# Side-chain replacements in a nanobody against a PucR helix-turn-helix domain

The site posed a problem of mixed chemistry: its helices displayed acidic and basic side chains beside aromatic and aliphatic ones, and a binder had to cover the nonpolar surface without stranding charges. The target was a PucR C-terminal helix-turn-helix domain-containing protein from Pseudomonadota, and the binder was a 119-residue nanobody. All structures and outcomes came from prediction, not measurement, and real binding may differ.

Target sequence: MTQDARAAQHFVSETLGSLATASPILQKSLRVFLECGSNATEAAELLHSHRNTLLRRLEKAEELLPRPLRKCRLDVAAALEVLAWTQNEE

Starting nanobody: QVQLVESGGGLVQAGGSLRLSCTASGRSFSRLNVAWFRQAPGKEREFLATVDHSGTGIYYMDSVKGRFTISRDKGKNTVYLQMDSLKPEDTAVYYCTATDFSDIYNRYWGQGTQVTVSS

Co-folded model of the target and the binder:
Amino acid sequence: MTQDARAAQHFVSETLGSLATASPILQKSLRVFLECGSNATEAAELLHSHRNTLLRRLEKAEELLPRPLRKCRLDVAAALEVLAWTQNEE
Amino acid sequence: QVQLVESGGGLVQAGGSLRLSCTASGRSFSRLNVAWFRQAPGKEREFLATVDHSGTGIYYMDSVKGRFTISRDKGKNTVYLQMDSLKPEDTAVYYCTATDFSDIYNRYWGQGTQVTVSS
């Protein structure tokens, strides 16, 4: 594992906490929500889910974060992107 | 679907700069999260940097942080990688890749552009 890979893994783990190892649907739900400018209706449409289902998933995802989302939105968005790009590199 | 074309590669002296471009053709540019990877001869392809479709999720690997800058130009359907303070170790084929942000497991890849940094 390279120094870059270790640093990225550390950033993801510190930023996402338990969300980093949670189910893909929770990770995807929060990532899409943030990328839609925190618009739940738009995010639910893109995820092909009911809005209430998305809201429950977002609630679960936020509970797994080590800090309140409102305090770290940019870091969380970046960490979810890094996770998405690096999970399937082999 | 989406086609990606990289450009801007070439030969440059150490300490120099290059700006790579990744132009997307297709109606979905606003939905694309984009990353840059590179592959040097005999090495694994490595992730360098990413920007999400909104411009808010940006990350750089430590080896390029402070030297490389990723940015988007929505009007031109283009993502840039500005590479400053280039080193011989940066010599590689550079690839842009993109995903629809709702489907992160379907990646689109460009053909790559060669960057060569001489001493």

Residues were numbered sequentially along each chain, not by an antibody scheme. Every replacement was made in the nanobody, and each candidate was compared with its parent, the best design up to that point.

## The footprint of the three CDR loops

Asparagine 33 to proline and phenylalanine 101 to leucine, applied to the starting design, yielded a far looser predicted binder. In the parent, Asn33 in CDR1 hydrogen-bonded to target Glu35 and Glu81, while Phe101 in CDR3 packed against target Cys36 and Leu46. Proline lacks the amide donor and leucine the flat ring, but the candidate had no reliable pose, and the two effects could not be separated.

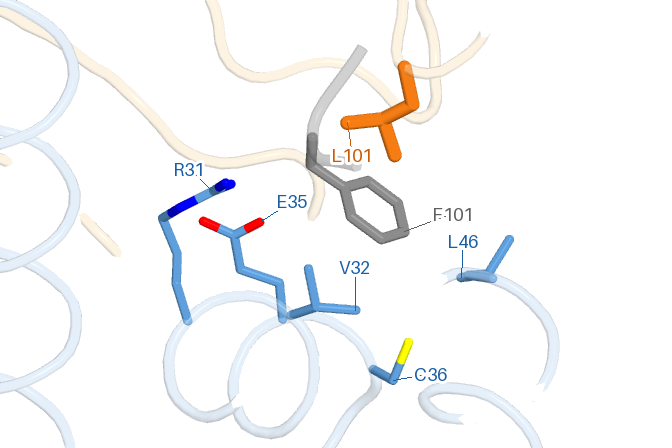
Phenylalanine 101 to leucine, overlaid on the parent's pose near target Cys36 and Leu46, with the old side chain gray, the new one orange and target residues blue. Here and below, any dashes link polar atoms that lie close in one sampled model; the description keeps to bonds found in a majority of the models.

As modelled, alanine 35 to tryptophan was a large loss for binding. The methyl group of this CDR1 residue had rested against target Trp85. The candidate could not be placed with confidence, probably because a second indole did not fit there.

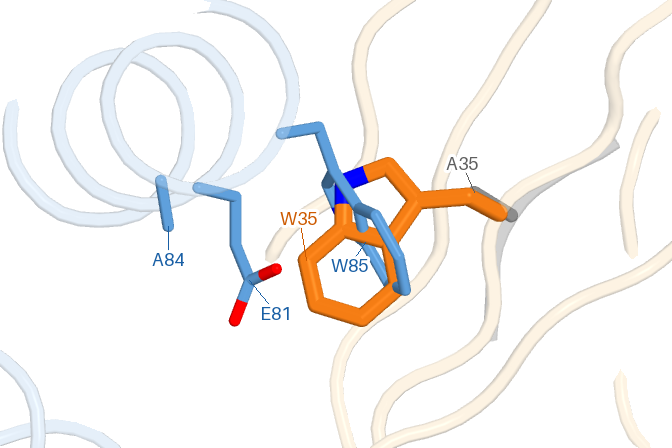
Alanine 35 to tryptophan, overlaid on the parent's pose near target Glu81, Ala84 and Trp85.

Swapping tyrosine 59 to lysine left the nanobody a much weaker predicted binder. The CDR2 ring had covered target Ala8, Phe11 and Val82. No dependable pose remained, suggesting that a flexible, charged chain was a poor cover for this nonpolar patch.

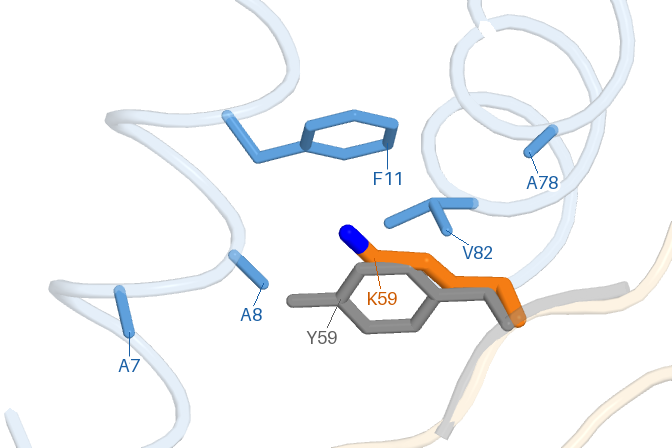
Tyrosine 59 to lysine, overlaid on the parent's pose near target Ala8, Phe11 and Val82.

On the prediction, phenylalanine 101 to threonine made binding much weaker. Besides packing on target Cys36 and Leu46, Phe101 had made a backbone hydrogen bond to target Arg31. The pose became uncertain although threonine offers the same backbone groups, which pointed to the missing ring.

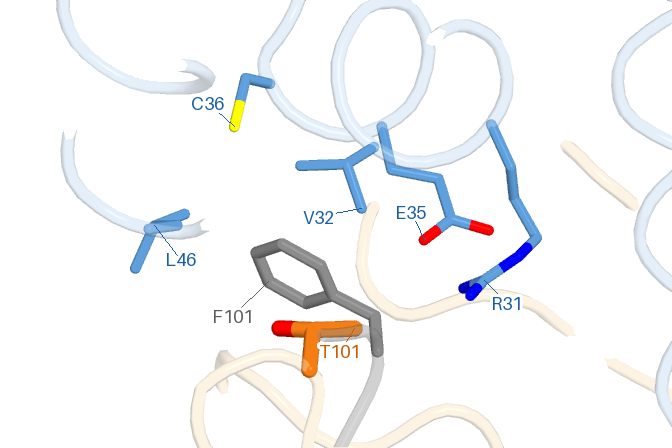
Phenylalanine 101 to threonine, overlaid on the parent's pose near target Arg31, Cys36 and Leu46.

Serine 54 to glycine with arginine 107 to valine yielded a far looser computed binder. Ser54 in CDR2 had no persistent contact, whereas Arg107 in CDR3 lay against target Trp85 and hydrogen-bonded to the backbone of Ala84 and Trp85. Valine's lack of reach and side-chain donors may explain the unresolved pose, though neither replacement was tested alone.

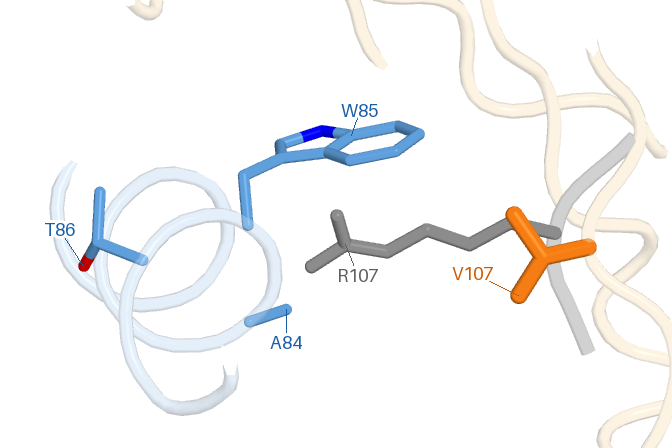
Arginine 107 to valine, overlaid on the parent's pose near target Ala84, Trp85 and Thr86.

Asparagine 33 to proline together with valine 34 to phenylalanine was a large predicted loss for binding. No trustworthy complex formed. Proline again removed the amide that had engaged target Glu35 and Glu81. Val34 had only grazed target Trp85, but added bulk there could also have distorted CDR1.

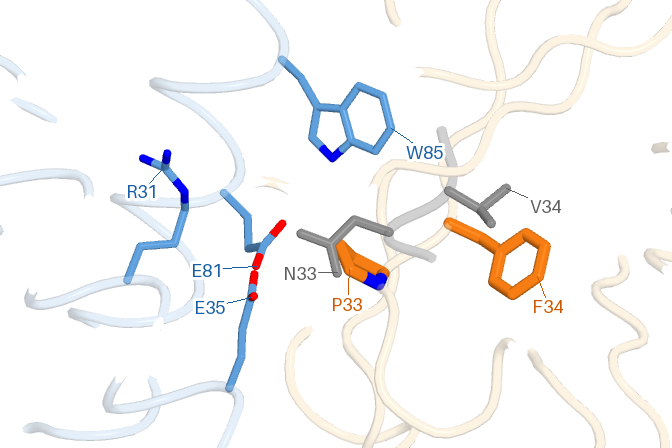
Asparagine 33 to proline and valine 34 to phenylalanine, shown with target Glu35, Glu81 and Trp85.

Changing threonine 50 to tryptophan and serine 54 to aspartate left a much weaker binder in the model. Thr50 in CDR2 had both packed on and hydrogen-bonded to target Trp85, while Ser54 had no lasting contact. Crowding at position 50, or new negative charge near an acidic surface, could account for the lack of a convincing pose.

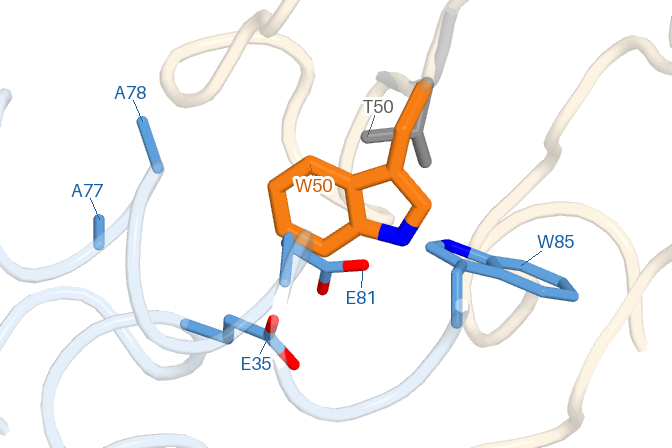
Threonine 50 to tryptophan, overlaid on the parent's pose near target Glu81 and Trp85.

## CDR3 and its surroundings

On the prediction, isoleucine 104 to glutamine made binding about the same. Ile104 had packed on target Arg31 and Ala84, whereas glutamine lay against target Lys28, and framework Glu46 of the nanobody came near the like-charged target Asp4. The isoleucine contacts appeared replaceable, but the parent was retained.

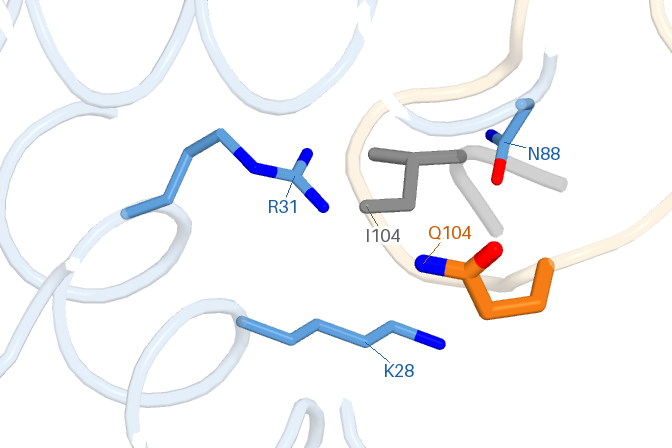
Isoleucine 104 to glutamine near target Lys28 and Arg31, with the parent overlaid on the new pose.

Arginine 31 to proline in CDR1, combined with phenylalanine 101 to lysine, yielded a far looser predicted binder. The nanobody's Arg31 had only brushed target Leu46. Lysine put a charge where the ring had met target Cys36 and Leu46, a plausible reason for the unreliable pose, although the proline may have contributed.

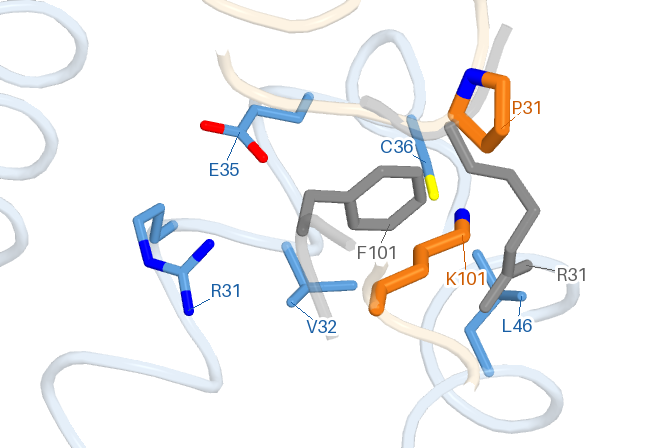
Phenylalanine 101 to lysine and arginine 31 to proline, overlaid on the parent's pose near target Cys36 and Leu46.

As modelled, isoleucine 104 to asparagine was a gain for binding, and this candidate became the parent. Asparagine gave up the packing on target Arg31 and Ala84 and made only marginal contact with target Lys28. A polar residue may have suited this charged edge, but the contacts did not explain why asparagine helped when glutamine had not.

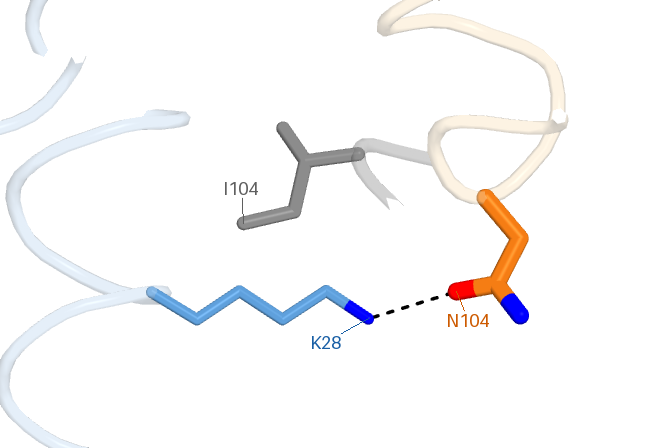
Isoleucine 104 to asparagine near target Lys28, with the parent overlaid on the new pose.

Swapping asparagine 106 to proline left a stronger predicted binder and was carried forward. Neither residue made steady contact with the target, but neighbouring Tyr105 now packed on target Glu81, Ala84 and Trp85. Proline restricts the backbone, so it probably acted by reshaping CDR3.

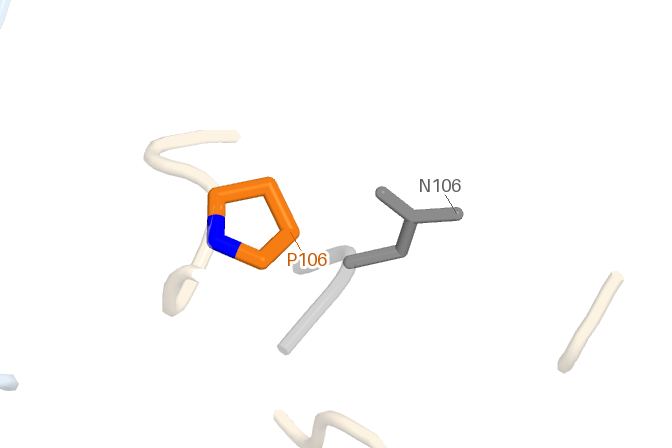
Asparagine 106 to proline, with the parent overlaid on the new pose and no target residue close enough to be drawn.

On the prediction, threonine 97 to isoleucine made binding much weaker. Thr97, at the base of CDR3, had packed against target Trp85. Isoleucine is also branched, but larger and without a hydroxyl, and the loss of a credible pose suggested little tolerance for that difference.

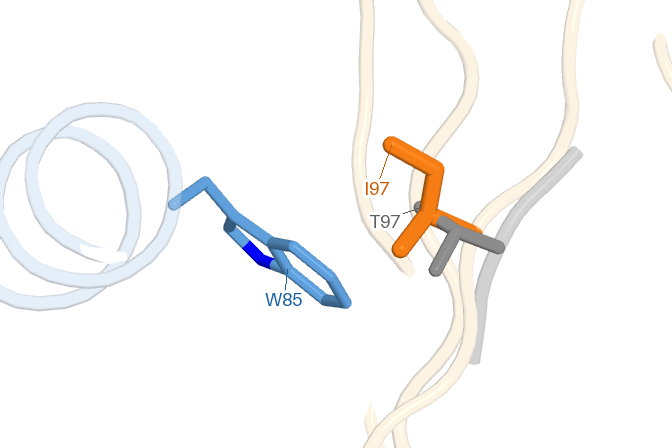
Threonine 97 to isoleucine, shown with target Trp85.

Alanine 98 to phenylalanine plus arginine 107 to leucine yielded a far looser modelled binder. Ala98 had scarcely reached target Trp85, and in this parent Arg107 hydrogen-bonded to the backbone of target Ala84 and Gln87. Leucine, like valine, could not supply those bonds, though the new ring may also have unsettled the pose.

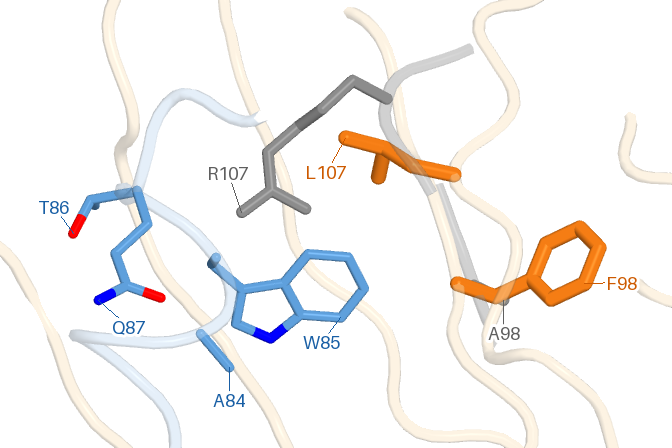
Arginine 107 to leucine and alanine 98 to phenylalanine, overlaid on the parent's pose near target Ala84, Trp85 and Gln87.

Tyrosine 105 to phenylalanine was a large computed loss for binding. Tyr105 had hydrogen-bonded to target Arg31 and packed on Arg31, Glu81, Ala84 and Trp85; phenylalanine kept only the packing on Arg31 and Ala84. Nanobody Asn33 gained contact with target Glu81, but nanobody Asp52 approached the like-charged target Glu35. In this parent's loop arrangement, the hydroxyl apparently held the ring in place.

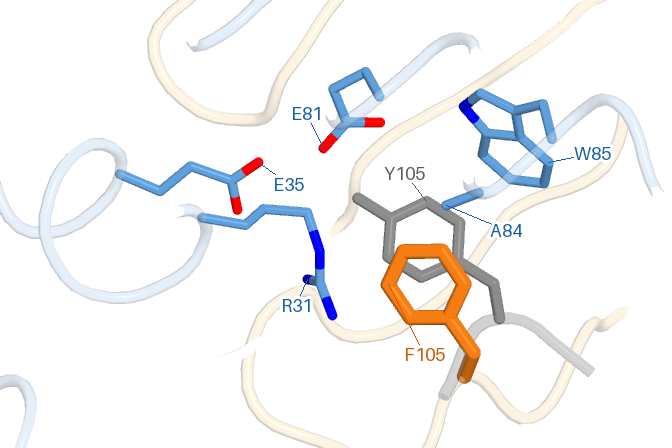
Tyrosine 105 to phenylalanine, shown with target Arg31, Glu81, Ala84 and Trp85.

## CDR2 and CDR3 along the target helices

Changing aspartate 52 to asparagine and serine 102 to valine left a stronger predicted binder, which became the parent. Asp52 had sat near target Glu81, whereas neutral asparagine packed on both Glu35 and Glu81. Val102 added packing on target Val32 and Leu46, and its backbone hydrogen bond moved from target Lys28 to Arg31.

Elsewhere, nanobody Asp103 formed a salt bridge with target Lys28 as Asn104 lost a hydrogen bond to it. Nanobody Tyr59 gained packing on target Ala8, while Tyr105 withdrew from target Arg31 and Glu81. Relief of repulsion and better nonpolar coverage were both plausible causes.

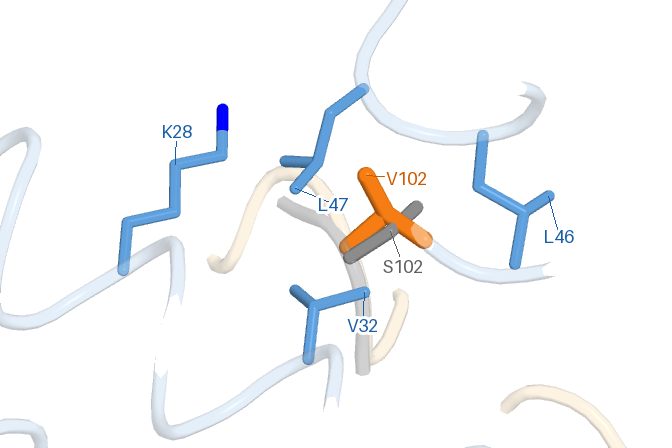
Serine 102 to valine, shown with target Lys28, Val32, Leu46 and Leu47.

On the prediction, threonine 56 to alanine made binding weaker. Thr56 had packed on target Leu74, which alanine no longer held. Nanobody Asn52 also lost its packing on the two target glutamates, and Tyr59 its contact with target Ala8, suggesting that the threonine steadied CDR2.

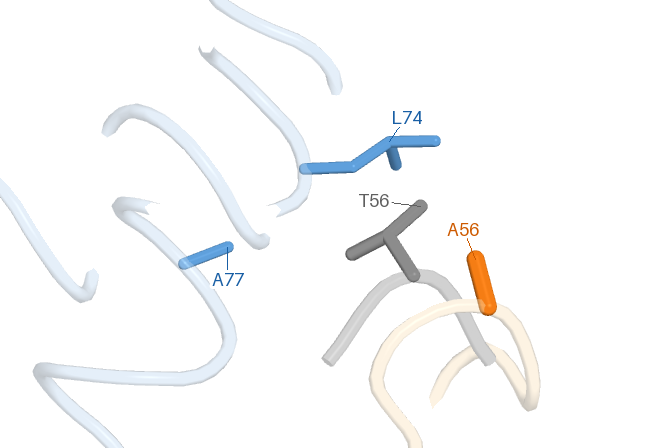
Threonine 56 to alanine, shown with target Leu74 and Ala77.

Histidine 53 to arginine with tyrosine 105 to glycine yielded a tighter predicted binder, and both were kept. Like histidine, Arg53 packed on target Glu35 and bonded to its backbone, but a hydrogen bond from its own backbone replaced the one between side chains. Its charge may have suited the acidic surface, although no salt bridge appeared.

Tyr105 by then only skimmed target Glu90, which may explain why glycine, with no steady contact, was tolerated. Nanobody Asn33 gained packing on target Glu81, while Val102 lost its bond to target Arg31 and Asp103 its salt bridge. Neither replacement could be credited alone.

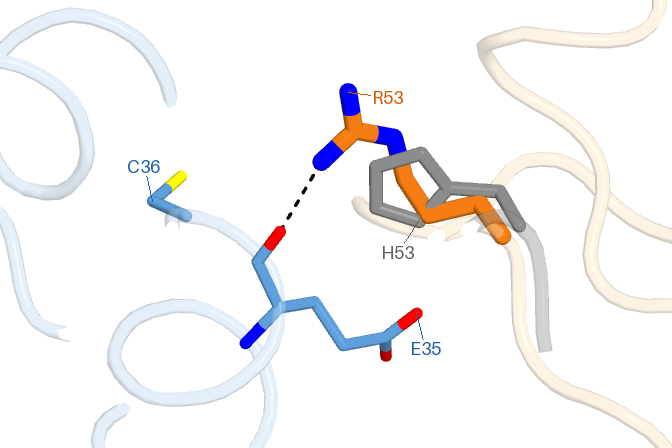
Histidine 53 to arginine, shown with target Glu35 and Cys36.

As modelled, threonine 99 to phenylalanine was a large loss for binding. The ring kept the threonine's contact with target Trp85 and added Ala84, and nanobody Thr50 gained a hydrogen bond to target Glu81. These contacts did not explain the loss, though crowding around Trp85 was possible.

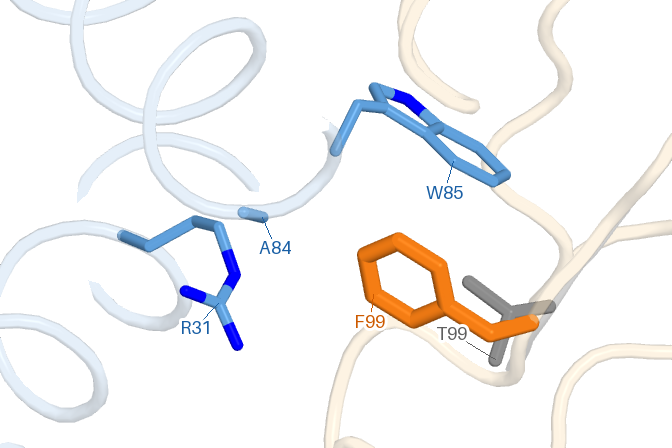
Threonine 99 to phenylalanine, shown with target Arg31, Ala84 and Trp85.

## The assembled interface

The best design carried Asn52, Arg53, Val102, Asn104, Gly105 and Pro106. It had a confidently modelled interface and was predicted to bind far better than the starting nanobody.

Final nanobody: QVQLVESGGGLVQAGGSLRLSCTASGRSFSRLNVAWFRQAPGKEREFLATVNRSGTGIYYMDSVKGRFTISRDKGKNTVYLQMDSLKPEDTAVYYCTATDFVDNGPRYWGQGTQVTVSS

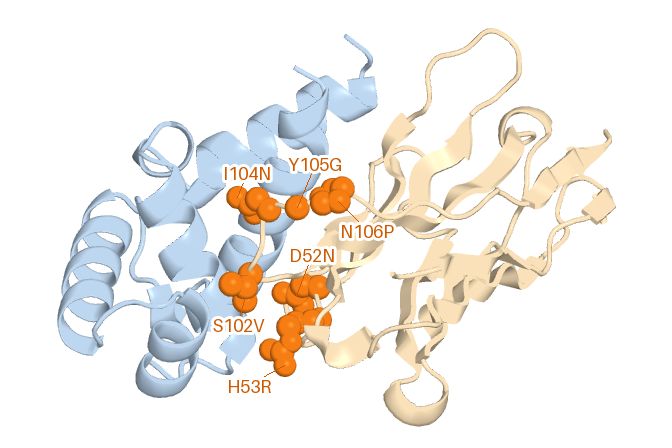
The final complex, with the target pale blue, the nanobody pale orange and side chains that differ from the start as orange spheres.

The predictions favored a close-fitting cradle for target Trp85, with small residues at nanobody positions 35, 50, 97 and 99, framework Phe37 and Phe47 alongside, and Arg107 bonding to the target backbone. They also favored aromatic rings at 59, against target Ala8, Phe11 and Val82, and at 101, against target Cys36 and Leu46. Thr56 covered target Leu74, and Val102 covered target Val32 and Leu46.

Facing target Glu35 and Glu81, the preferred designs had neutral amides at 33 and 52 and arginine at 53. Framework residues 61 to 63 held target Asp4 throughout the step from starting to final design, although they were never varied. In CDR3, the predictions favored asparagine at 104 and proline at 106, while the value of Tyr105 depended on the loop's arrangement. They argued against added bulk around Trp85, loss of the rings at 59 and 101 and, less certainly, proline at 33, aliphatic residues at 107 and acidic residues opposite the two glutamates.